Reading an antibody interface with a MazF family protein

The target is a MazF family transcriptional regulator from Pseudonocardiales, possibly one domain of it: MSTPAGRVQYGQVWVSRDEVMGPMNYLVVSSDAYNDAFGDRRIIAVEVDSRAVYEGTYREPIIDAGTAMLDRIVWVARSALQEQVAELHPHRHAAVAEQLRELIGN

The starting binder is an antibody Fv: VH: QVQLVQSGAEVKKPGSSVKVSCKASGGSGTIFRISWVRQAPGQGLEYLGYIGLKNDYTNYNEKFKGRVTITADKSTSTAYMELSSLRSEDTAVYYCARLGNGGDSGEPSKGVWGQGTMVTVSS VL: DVVMTQSPLSLPVTLGQPASISCRSSQSLVNYDGDTFLNWFQQRPGQSPRRLIYKASNRDSGVPDRFSGSGSGTDFTLKISRVEAEDVGVYYCMQDFRFPPTFGQGTKLEIK

Folding the sequences together gives this model.
């Protein structure tokens, strides 16, 4: 469903364009509750390898964005994210969230 | 499968504005970005700007500083480009295009260009 | 802005012979991940441009396998293994590494 302009949601792929590093894709993995409370400043995301689309352990394929690397969890300033460029398919939301929970703790 | 269909040719006087529409139809993929590119007669391609359709993010080529505005109407799947303070050198074919990514899981989305809209600026 | 320089600007070729078009960027088009932000477009006479190649070497859907792209960093090449009559047109490279995207001048391919 639609979201307000500029607000991020779980499962969205956003691009950050840095003049030195070039365009980089990030999959938002922070919950909608977190994003509502803190998302105007900070987002929790995973890096997306934009070179190829493949699957594997902790590797989630996202068409037109690359492969989300679920073990490469990063903290990203909201101001670094420019526009949404892709999305994790909704039927994958639960599976990806479970893999992330498995990575954190025991 | 995705098609971009643009509005018809326009003849404008210097100092006026033009607004070109670009309607997306067909295909099963999601479109995330629409770019606008122009081509003066017998010349190469020049990028104007884009709109990110999910969050209405816009970015404009500084060369057109303050003269270009890109918007979208999600209810009609239509993007718009408005160029103001027209000059004779703005005479060109204006294209909308999907140049970057924009689809669901699976195969990379196909690049798609509209048919072009001729804008002629003459006194 | 990133400057894109194509050569040659005019390319007469005999049917069935190979053709090669060069594109050079004023800076690297490779991001931190190693992805390359270089595209090739074909514009047949009287038509809109058509994407042939994305990410330097990937053919777009429906593009014949006689078209191939290669290169990295700042130097890129589009090759047509055997030119056919339908290949007449102007070919453009474009970078999408740094905003605004910029195009090469175009290479006009003609049949001798």
């Amino acid at each position: 469903m639609s979201t307000p302009a500029g607000r991020v949601q779980y499962g969205q792929v956003w691009v950050s364009r840095d003049e030195v590093m070039g365009p980089m894709n990030y999959l938002v993995v922070s919950s909608d509750a977190y994003n509502d409370a803190f998302g105007d400043r900070r987002i929790i995301a995973v890096e997306v390898d934009s070179r190829a689309v493949y699957e594997g352990t902790y590797r989630e394929p996202i068409i037109d964005a690359g492969t989300a690397m679920l073990d490469r969890i990063v903290w990203v300033a909201r101001s670094a994210l420019q526009e949404q460029v892709a999305e994790l398919h909704p039927h994958r939301h639960a599976a990806v969230a479970e893999q992330l929970r498995e990575l954190i703790g025991n | 499968q995705v098609q971009l269909v643009q509005s018809g040719a326009e003849v404008k006087k210097p100092g006026s504005s033009v607004k070109v529409s670009c309607k997306a139809s067909g295909g099963s993929g999601t479109i995330f970005r629409i770019s606008w590119v122009r081509q003066a007669p017998g010349q190469g391609l020049e990028y104007l700007g884009y709109i990110g359709l999910k969050n209405d993010y816009t970015n404009y080529n500084e060369k057109f500083k303050g003269r270009v505005t890109i918007t979208a109407d999600k209810s009609t799947s239509t993007a718009y480009m408005e160029l103001s303070s027209l000059r004779s050198e703005d005479t060109a074919v204006y294209y909308c295009a999907r140049l970057g990514n924009g689809g669901d899981s699976g195969e990379p989305s196909k690049g798609v260009w509209g048919q072009g809209t001729m804008v002629t600026v003459s006194s | 802005d990133v400057v894109m320089t194509q050569s040659p600007l005019s390319l007469p070729v005999t049917l069935g012979q190979p053709a090669s078009i060069s594109c050079r960027s004023s800076q690297s088009l490779v991001n931190y991940d190693g992805d390359t932000f270089l595209n090739w477009f074909q514009q047949r006479p009287g038509q809109s441009p058509r994407r042939l190649i994305y990410k330097a070497s990937n053919r777009d859907s429906g593009v014949p396998d006689r078209f191939s792209g290669s290169g990295s960093g700042t130097d890129f090449t589009l090759k047509i293994s055997r030119v056919e009559a339908e290949d007449v047109g102007v070919y453009y490279c474009m970078q999408d590494f740094r905003f605004p995207p910029t195009f090469g001048q175009g290479t006009k391919l003609e049949i001798k």

Numbering runs sequentially along each chain. Binder residues carry the label VH or VL, and unlabelled residues belong to the target. All structures and binding effects here are computed predictions, and none has been measured.

The site is made of strands and loops. VH CDR-H1 and CDR-H2 meet the target around Trp14, Arg17 and the strand from Gln82 to Glu87, while CDR-H3 reaches Asp64. VL covers Glu19, the stretch from Met21 to Met24, and Asp49 to Arg51.

Round 1 makes the replacement VL D33W, which is predicted to stabilize the complex. The aspartate lies against target Met24 but also near Asp49, a like charge. Tryptophan keeps the Met24 contact and the backbone hydrogen bond to Arg51, adds packing against Glu47, Val48, Asp49, Arg51, Met69 and Arg72, and hydrogen-bonds to the Val48 backbone. Relief of repulsion and burial of a broad ring probably both help, although VH Asn101 loses its packing on Asp64. The replacement is kept.

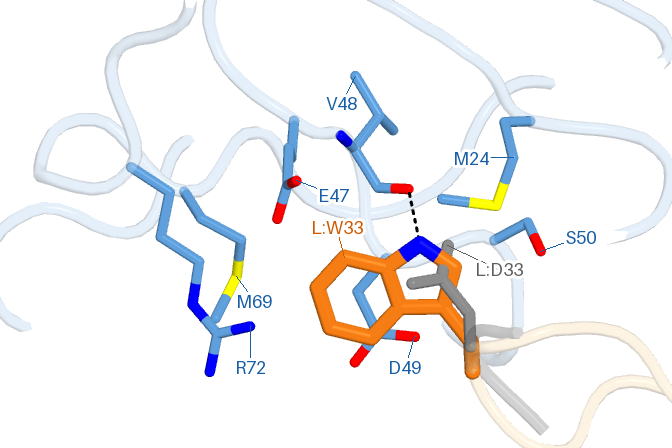
VL D33W, with the old side chain in gray, the new one in orange, and target residues including Met24, Val48, Asp49 and Arg72 in blue. Throughout, dashed lines are the polar contacts of just the one model drawn; only those that persist from model to model count as bonds in the text.

In round 2, VH Y57F with VL F99L comes out ahead in the prediction. Without the hydroxyl, VH Phe57 still rests on Gln82 and Glu83 but leaves Thr3. VL Leu99 reaches Arg17, whereas the phenylalanine had no consistent contact, and VH Tyr50 loses its hydrogen bond to that arginine. The new packing may explain the gain, but neither replacement is tested alone. Both carry forward.

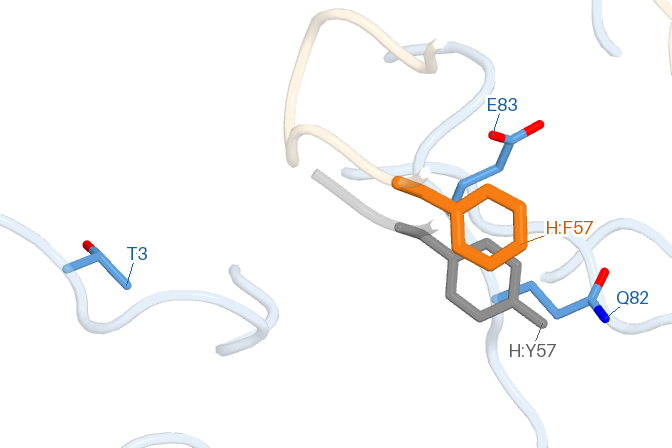
VH Y57F beside target Thr3, Gln82 and Glu83.

Round 3 tries VL D96E, and predicted binding is essentially unchanged. Aspartate only grazes Arg17 and Pro23, and glutamate grazes Pro23. A longer side chain with the same charge apparently finds nothing new, and the aspartate stays.

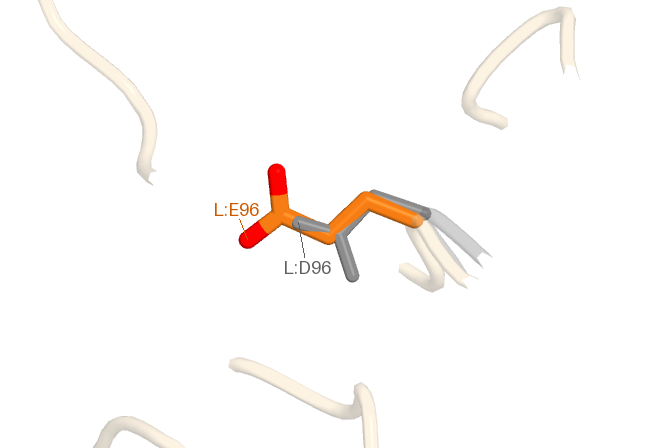
VL D96E, with no target residue near enough to be drawn.

Round 4 tests VH F32L/S105N, which underperforms in silico. VH Phe32 lies along the strand from Gln84 to Glu87, and leucine makes no lasting contact there. VH Asn105 packs against Asp64, but VH Ser109 loses a hydrogen bond to that residue, among other shifts. Losing the ring is a plausible cause, though the pair cannot be separated. Neither replacement is kept.

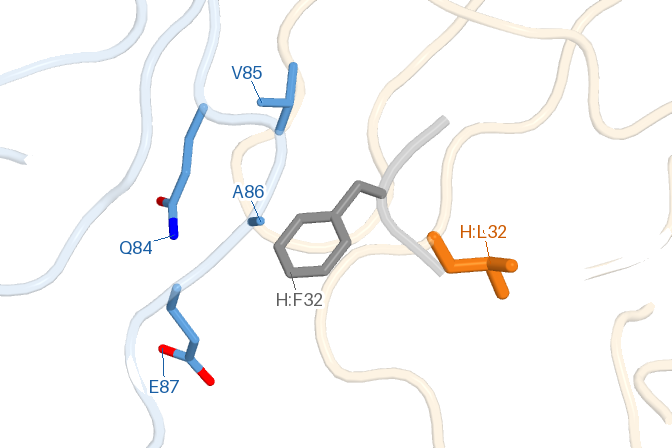
VH F32L beside target Gln84, Val85, Ala86 and Glu87.

With VH P108S in round 5, the design comes out about level with the best design so far. Proline and serine both just brush Asp64. A hydrogen bond appears between VH Asn101 and the Val85 backbone without evident benefit, and the proline is retained.

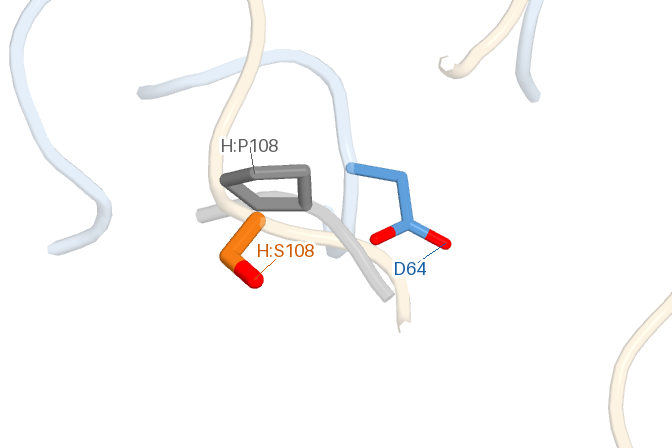
VH P108S near target Asp64.

Round 6 combines VH S105D with VL Y32G/F37G, and predicted binding is sharply reduced. VL Gly32 preserves the backbone hydrogen bond with Met21 but gives up the tyrosine's packing on Met21 and Met24. VL Gly37 loses Pro23, VL Asn31 comes away from Gly22, and VH Asp105 finds no stable partner. Stripping aromatic rings from this nonpolar patch is the likeliest cost, although glycine may also loosen the loop and the added acid may be unwelcome near Asp64. The set is discarded.

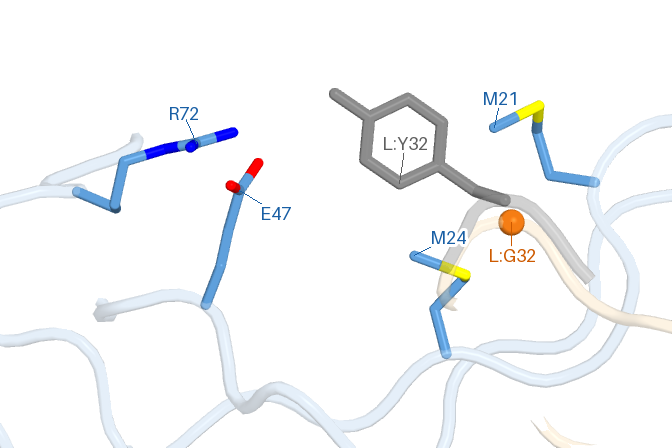
VL Y32G with target Met21, Met24, Glu47 and Arg72.

Round 7 introduces VH E107P, with little effect on predicted binding. The glutamate packs against Val53, while proline only skims Asp64. This suggests that the Val53 contact is dispensable, and the best design so far stands.

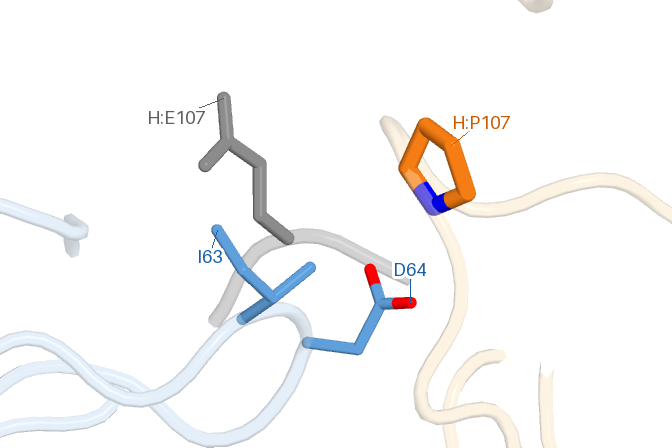
VH E107P near target Ile63 and Asp64, with the old binder laid onto the new pose.

In round 8, VH R33I/N55H/F57L is predicted to destabilize the complex greatly. Beforehand, VH Arg33 forms a salt bridge with Glu83 despite lying near Arg17, VH Asn55 packs against Trp14 and Glu83, and VH Phe57 covers Gln82 and Glu83. The variant cannot be placed reliably, so its contacts are unknown. Isoleucine cannot form the salt bridge, and disturbing several partners of Glu83 at once may be too much, but no single replacement can be blamed. All are dropped.

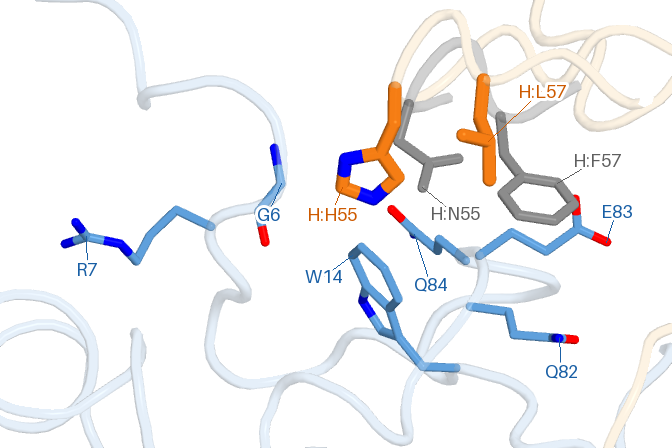
VH N55H/F57L near target Trp14, Gln82, Glu83 and Gln84, with the variant laid onto the earlier design's pose.

Round 9 makes VH N55A, which performs about as well in silico as the best design so far. Alanine still touches Trp14 and trades Glu83 for Gln84. Its neighbours adjust: VH Lys54 exchanges packing on Gln84 for a salt bridge with Glu87, and VH Phe57 moves from Gln82 to Trp14. Gains and losses seem to cancel, so the asparagine looks nonessential, though it remains in place.

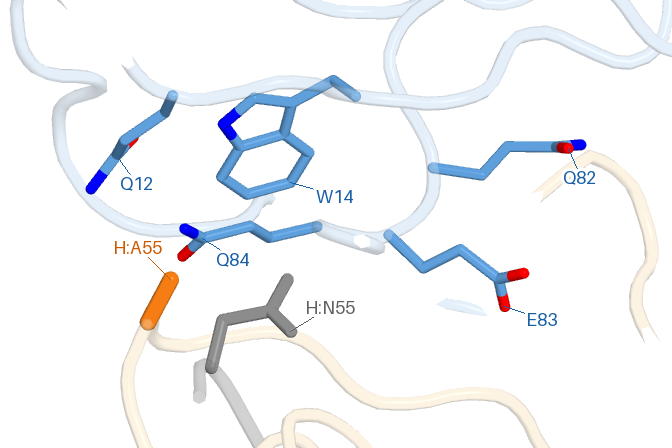
VH N55A among target Gln12, Trp14, Gln82, Glu83 and Gln84.

VH S105R, in round 10, leaves predicted binding about the same. Serine sits at the fringe of Ser50 and Asp64, while arginine hydrogen-bonds to the Val53 backbone. The cost of ordering and desolvating a long charged side chain may offset that bond. The replacement is not adopted.

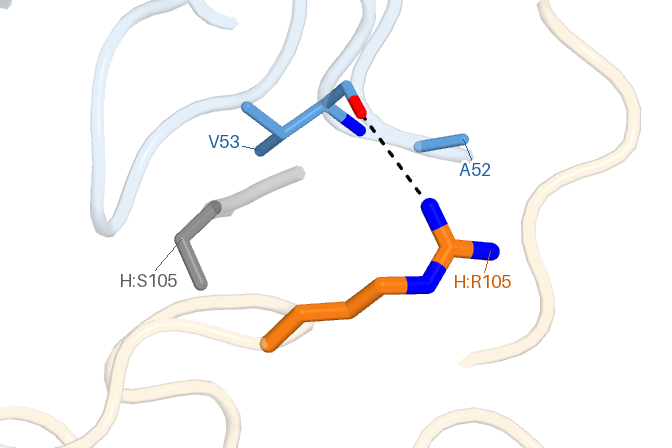
VH S105R near target Ala52 and Val53, with the old binder laid onto the new pose.

Round 11 tries VH F32Y, which comes out neither ahead nor behind in the prediction. Tyrosine holds Gln84, Val85 and Ala86, though not Glu87, and hydrogen bonds from VH Ser109 to Asp64 and from VL Asn31 to Ser50 disappear. Read alongside round 4, this suggests that either aromatic ring can cover the strand where leucine falls short. Phenylalanine stays.

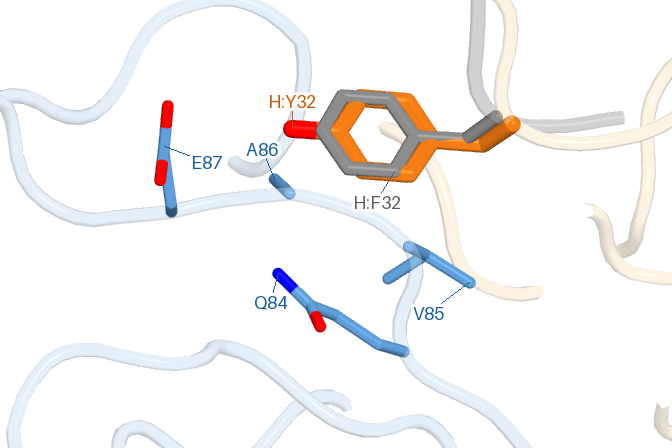
VH F32Y along the target strand from Gln84 to Glu87.

Round 12 joins VH N55V/G103Y to VL N31M, and the variant underperforms by a wide margin in silico. Its modelled placement is too uncertain to supply new contacts. In the best design so far, VH Asn55 meets Trp14 and Glu83, VH Gly103 lightly touches Pro23, and VL Asn31 rests on Gly22 while hydrogen-bonding to Ser50 and the Pro23 backbone. Methionine cannot reproduce those bonds, and tyrosine may not fit where glycine sits, but both explanations are conjecture. None of the replacements is kept.

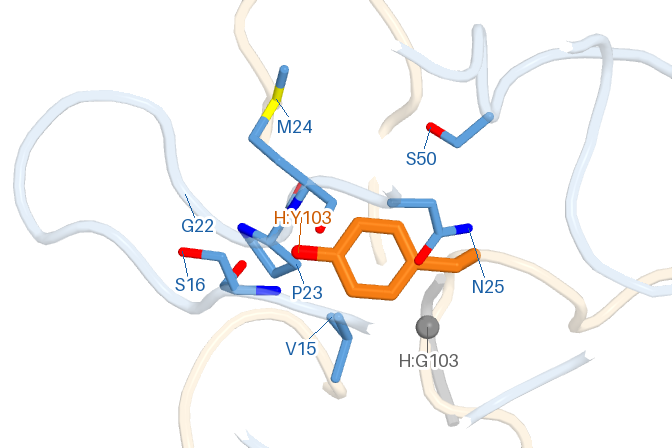
VH G103Y near target Val15, Pro23, Met24 and Asn25, with the variant laid onto the earlier design's pose.

In round 13, VH N101W/G106S with VL F97L comes out behind in the prediction. VH Trp101 gains packing on Val15 and Val85, where asparagine only brushed Asp64. However, VH Ser106 loses the glycine's light contacts along Ser50 to Val53 and Asp64 to Gly66, and VL Leu97 keeps Pro23 but loses Gly22. These losses may outweigh the new packing, or the tryptophan may itself strain the loop. The set is left out.

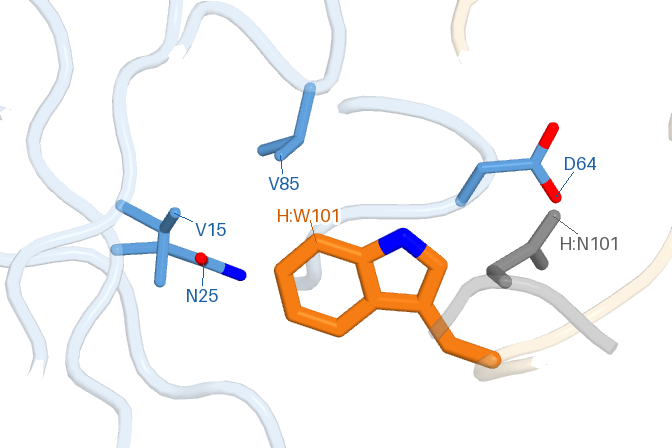
VH N101W with target Val15, Asn25, Asp64 and Val85.

Round 14 combines VH T30I/D104G with VL T36I, and predicted binding is improved. The replaced residues' own contacts explain little. VH position 30 grazes Glu87 before and after, VL position 36 has no regular target contact, and VH position 104 stays loosely near Asn25 and Val85, trading Ala65 for Asp64. Next door, however, VH Ser105 now packs against Ser50 and hydrogen-bonds to the backbones of Ser50 and Ala65, as though CDR-H3 has settled more closely. The whole set carries forward.

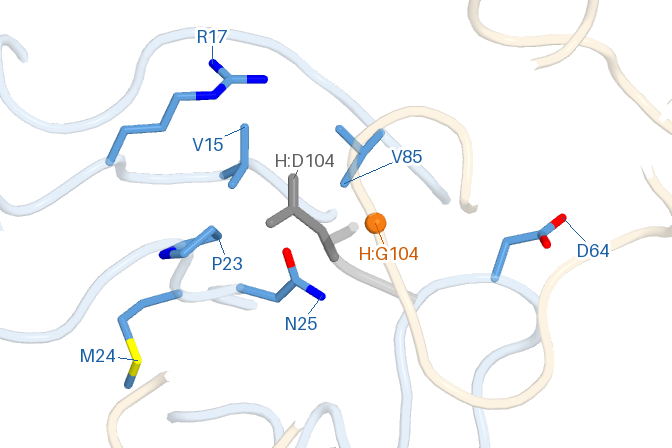
VH D104G among target residues including Pro23, Asn25, Asp64 and Val85.

Round 15 makes the reverse replacement VH G104D alone, which is predicted to destabilize the complex. The aspartate makes only glancing contact with Ser50 and Asp64, while VH Ser105 loses its hold on Ser50 and a backbone hydrogen bond with Asp64. This isolates VH Gly104 as a contributor to round 14, without settling what the isoleucines add. Glycine probably helps by permitting a closer loop conformation, by removing a negative charge near Asp64, or both. It is retained.

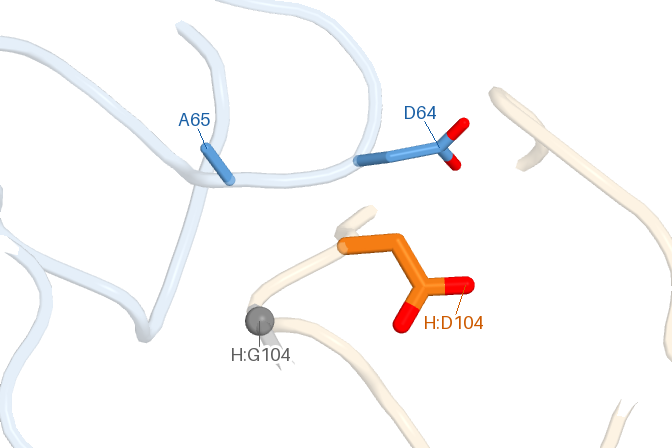
VH G104D near target Asp64 and Ala65, with the old binder laid onto the new pose.

The best design overall is that of round 14, carrying VH T30I/Y57F/D104G and VL D33W/T36I/F99L. It far outperforms the starting design in silico, and its interface is modelled with confidence.

Its sequence is: VH: QVQLVQSGAEVKKPGSSVKVSCKASGGSGIIFRISWVRQAPGQGLEYLGYIGLKNDFTNYNEKFKGRVTITADKSTSTAYMELSSLRSEDTAVYYCARLGNGGGSGEPSKGVWGQGTMVTVSS VL: DVVMTQSPLSLPVTLGQPASISCRSSQSLVNYWGDIFLNWFQQRPGQSPRRLIYKASNRDSGVPDRFSGSGSGTDFTLKISRVEAEDVGVYYCMQDFRLPPTFGQGTKLEIK

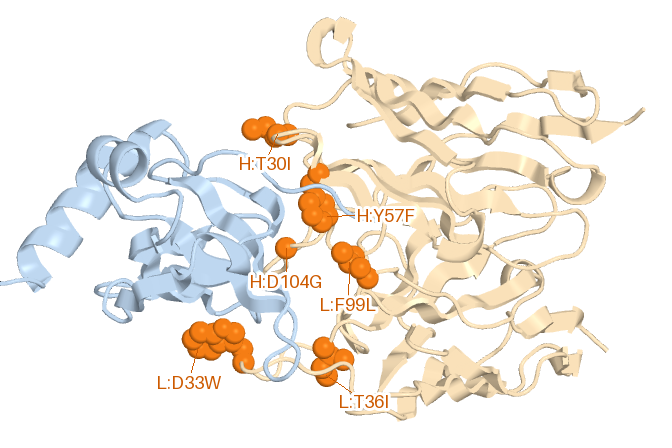
The whole final complex, with the target in pale blue, the binder in pale orange, and side chains that differ from the start as orange spheres.

On the VL side, the predictions favor tryptophan at position 33, spread over the target surface around Met24, Val48, Asp49 and Arg72. They also favor keeping aromatic rings at VL 32, 37 and 97 over Met21 to Met24, and a hydrogen-bonding side chain at VL 31, although that evidence comes from combined replacements. VL Arg98 pairs with Glu19, and VL Leu99 rests against Arg17.

On the VH side, the predictions favor an aromatic ring at position 32 along Gln84 to Ala86, with VH Arg33, VH Tyr50 and VH Phe57 gathered around Glu83. In CDR-H3 they favor glycine at VH 104, with VH Ser105 and VH Gly106 bonding to the target backbone and VH Ser109 to Asp64. The single replacements tried at VH 55, 105, 107 and 108 and at VL 96 are tolerated without gain. What the predictions discourage is aspartate at VL 33 or VH 104, close to the target's own acids, and, less certainly, removing interface rings, breaking up the group around Glu83, or adding bulk at the CDR-H3 glycines.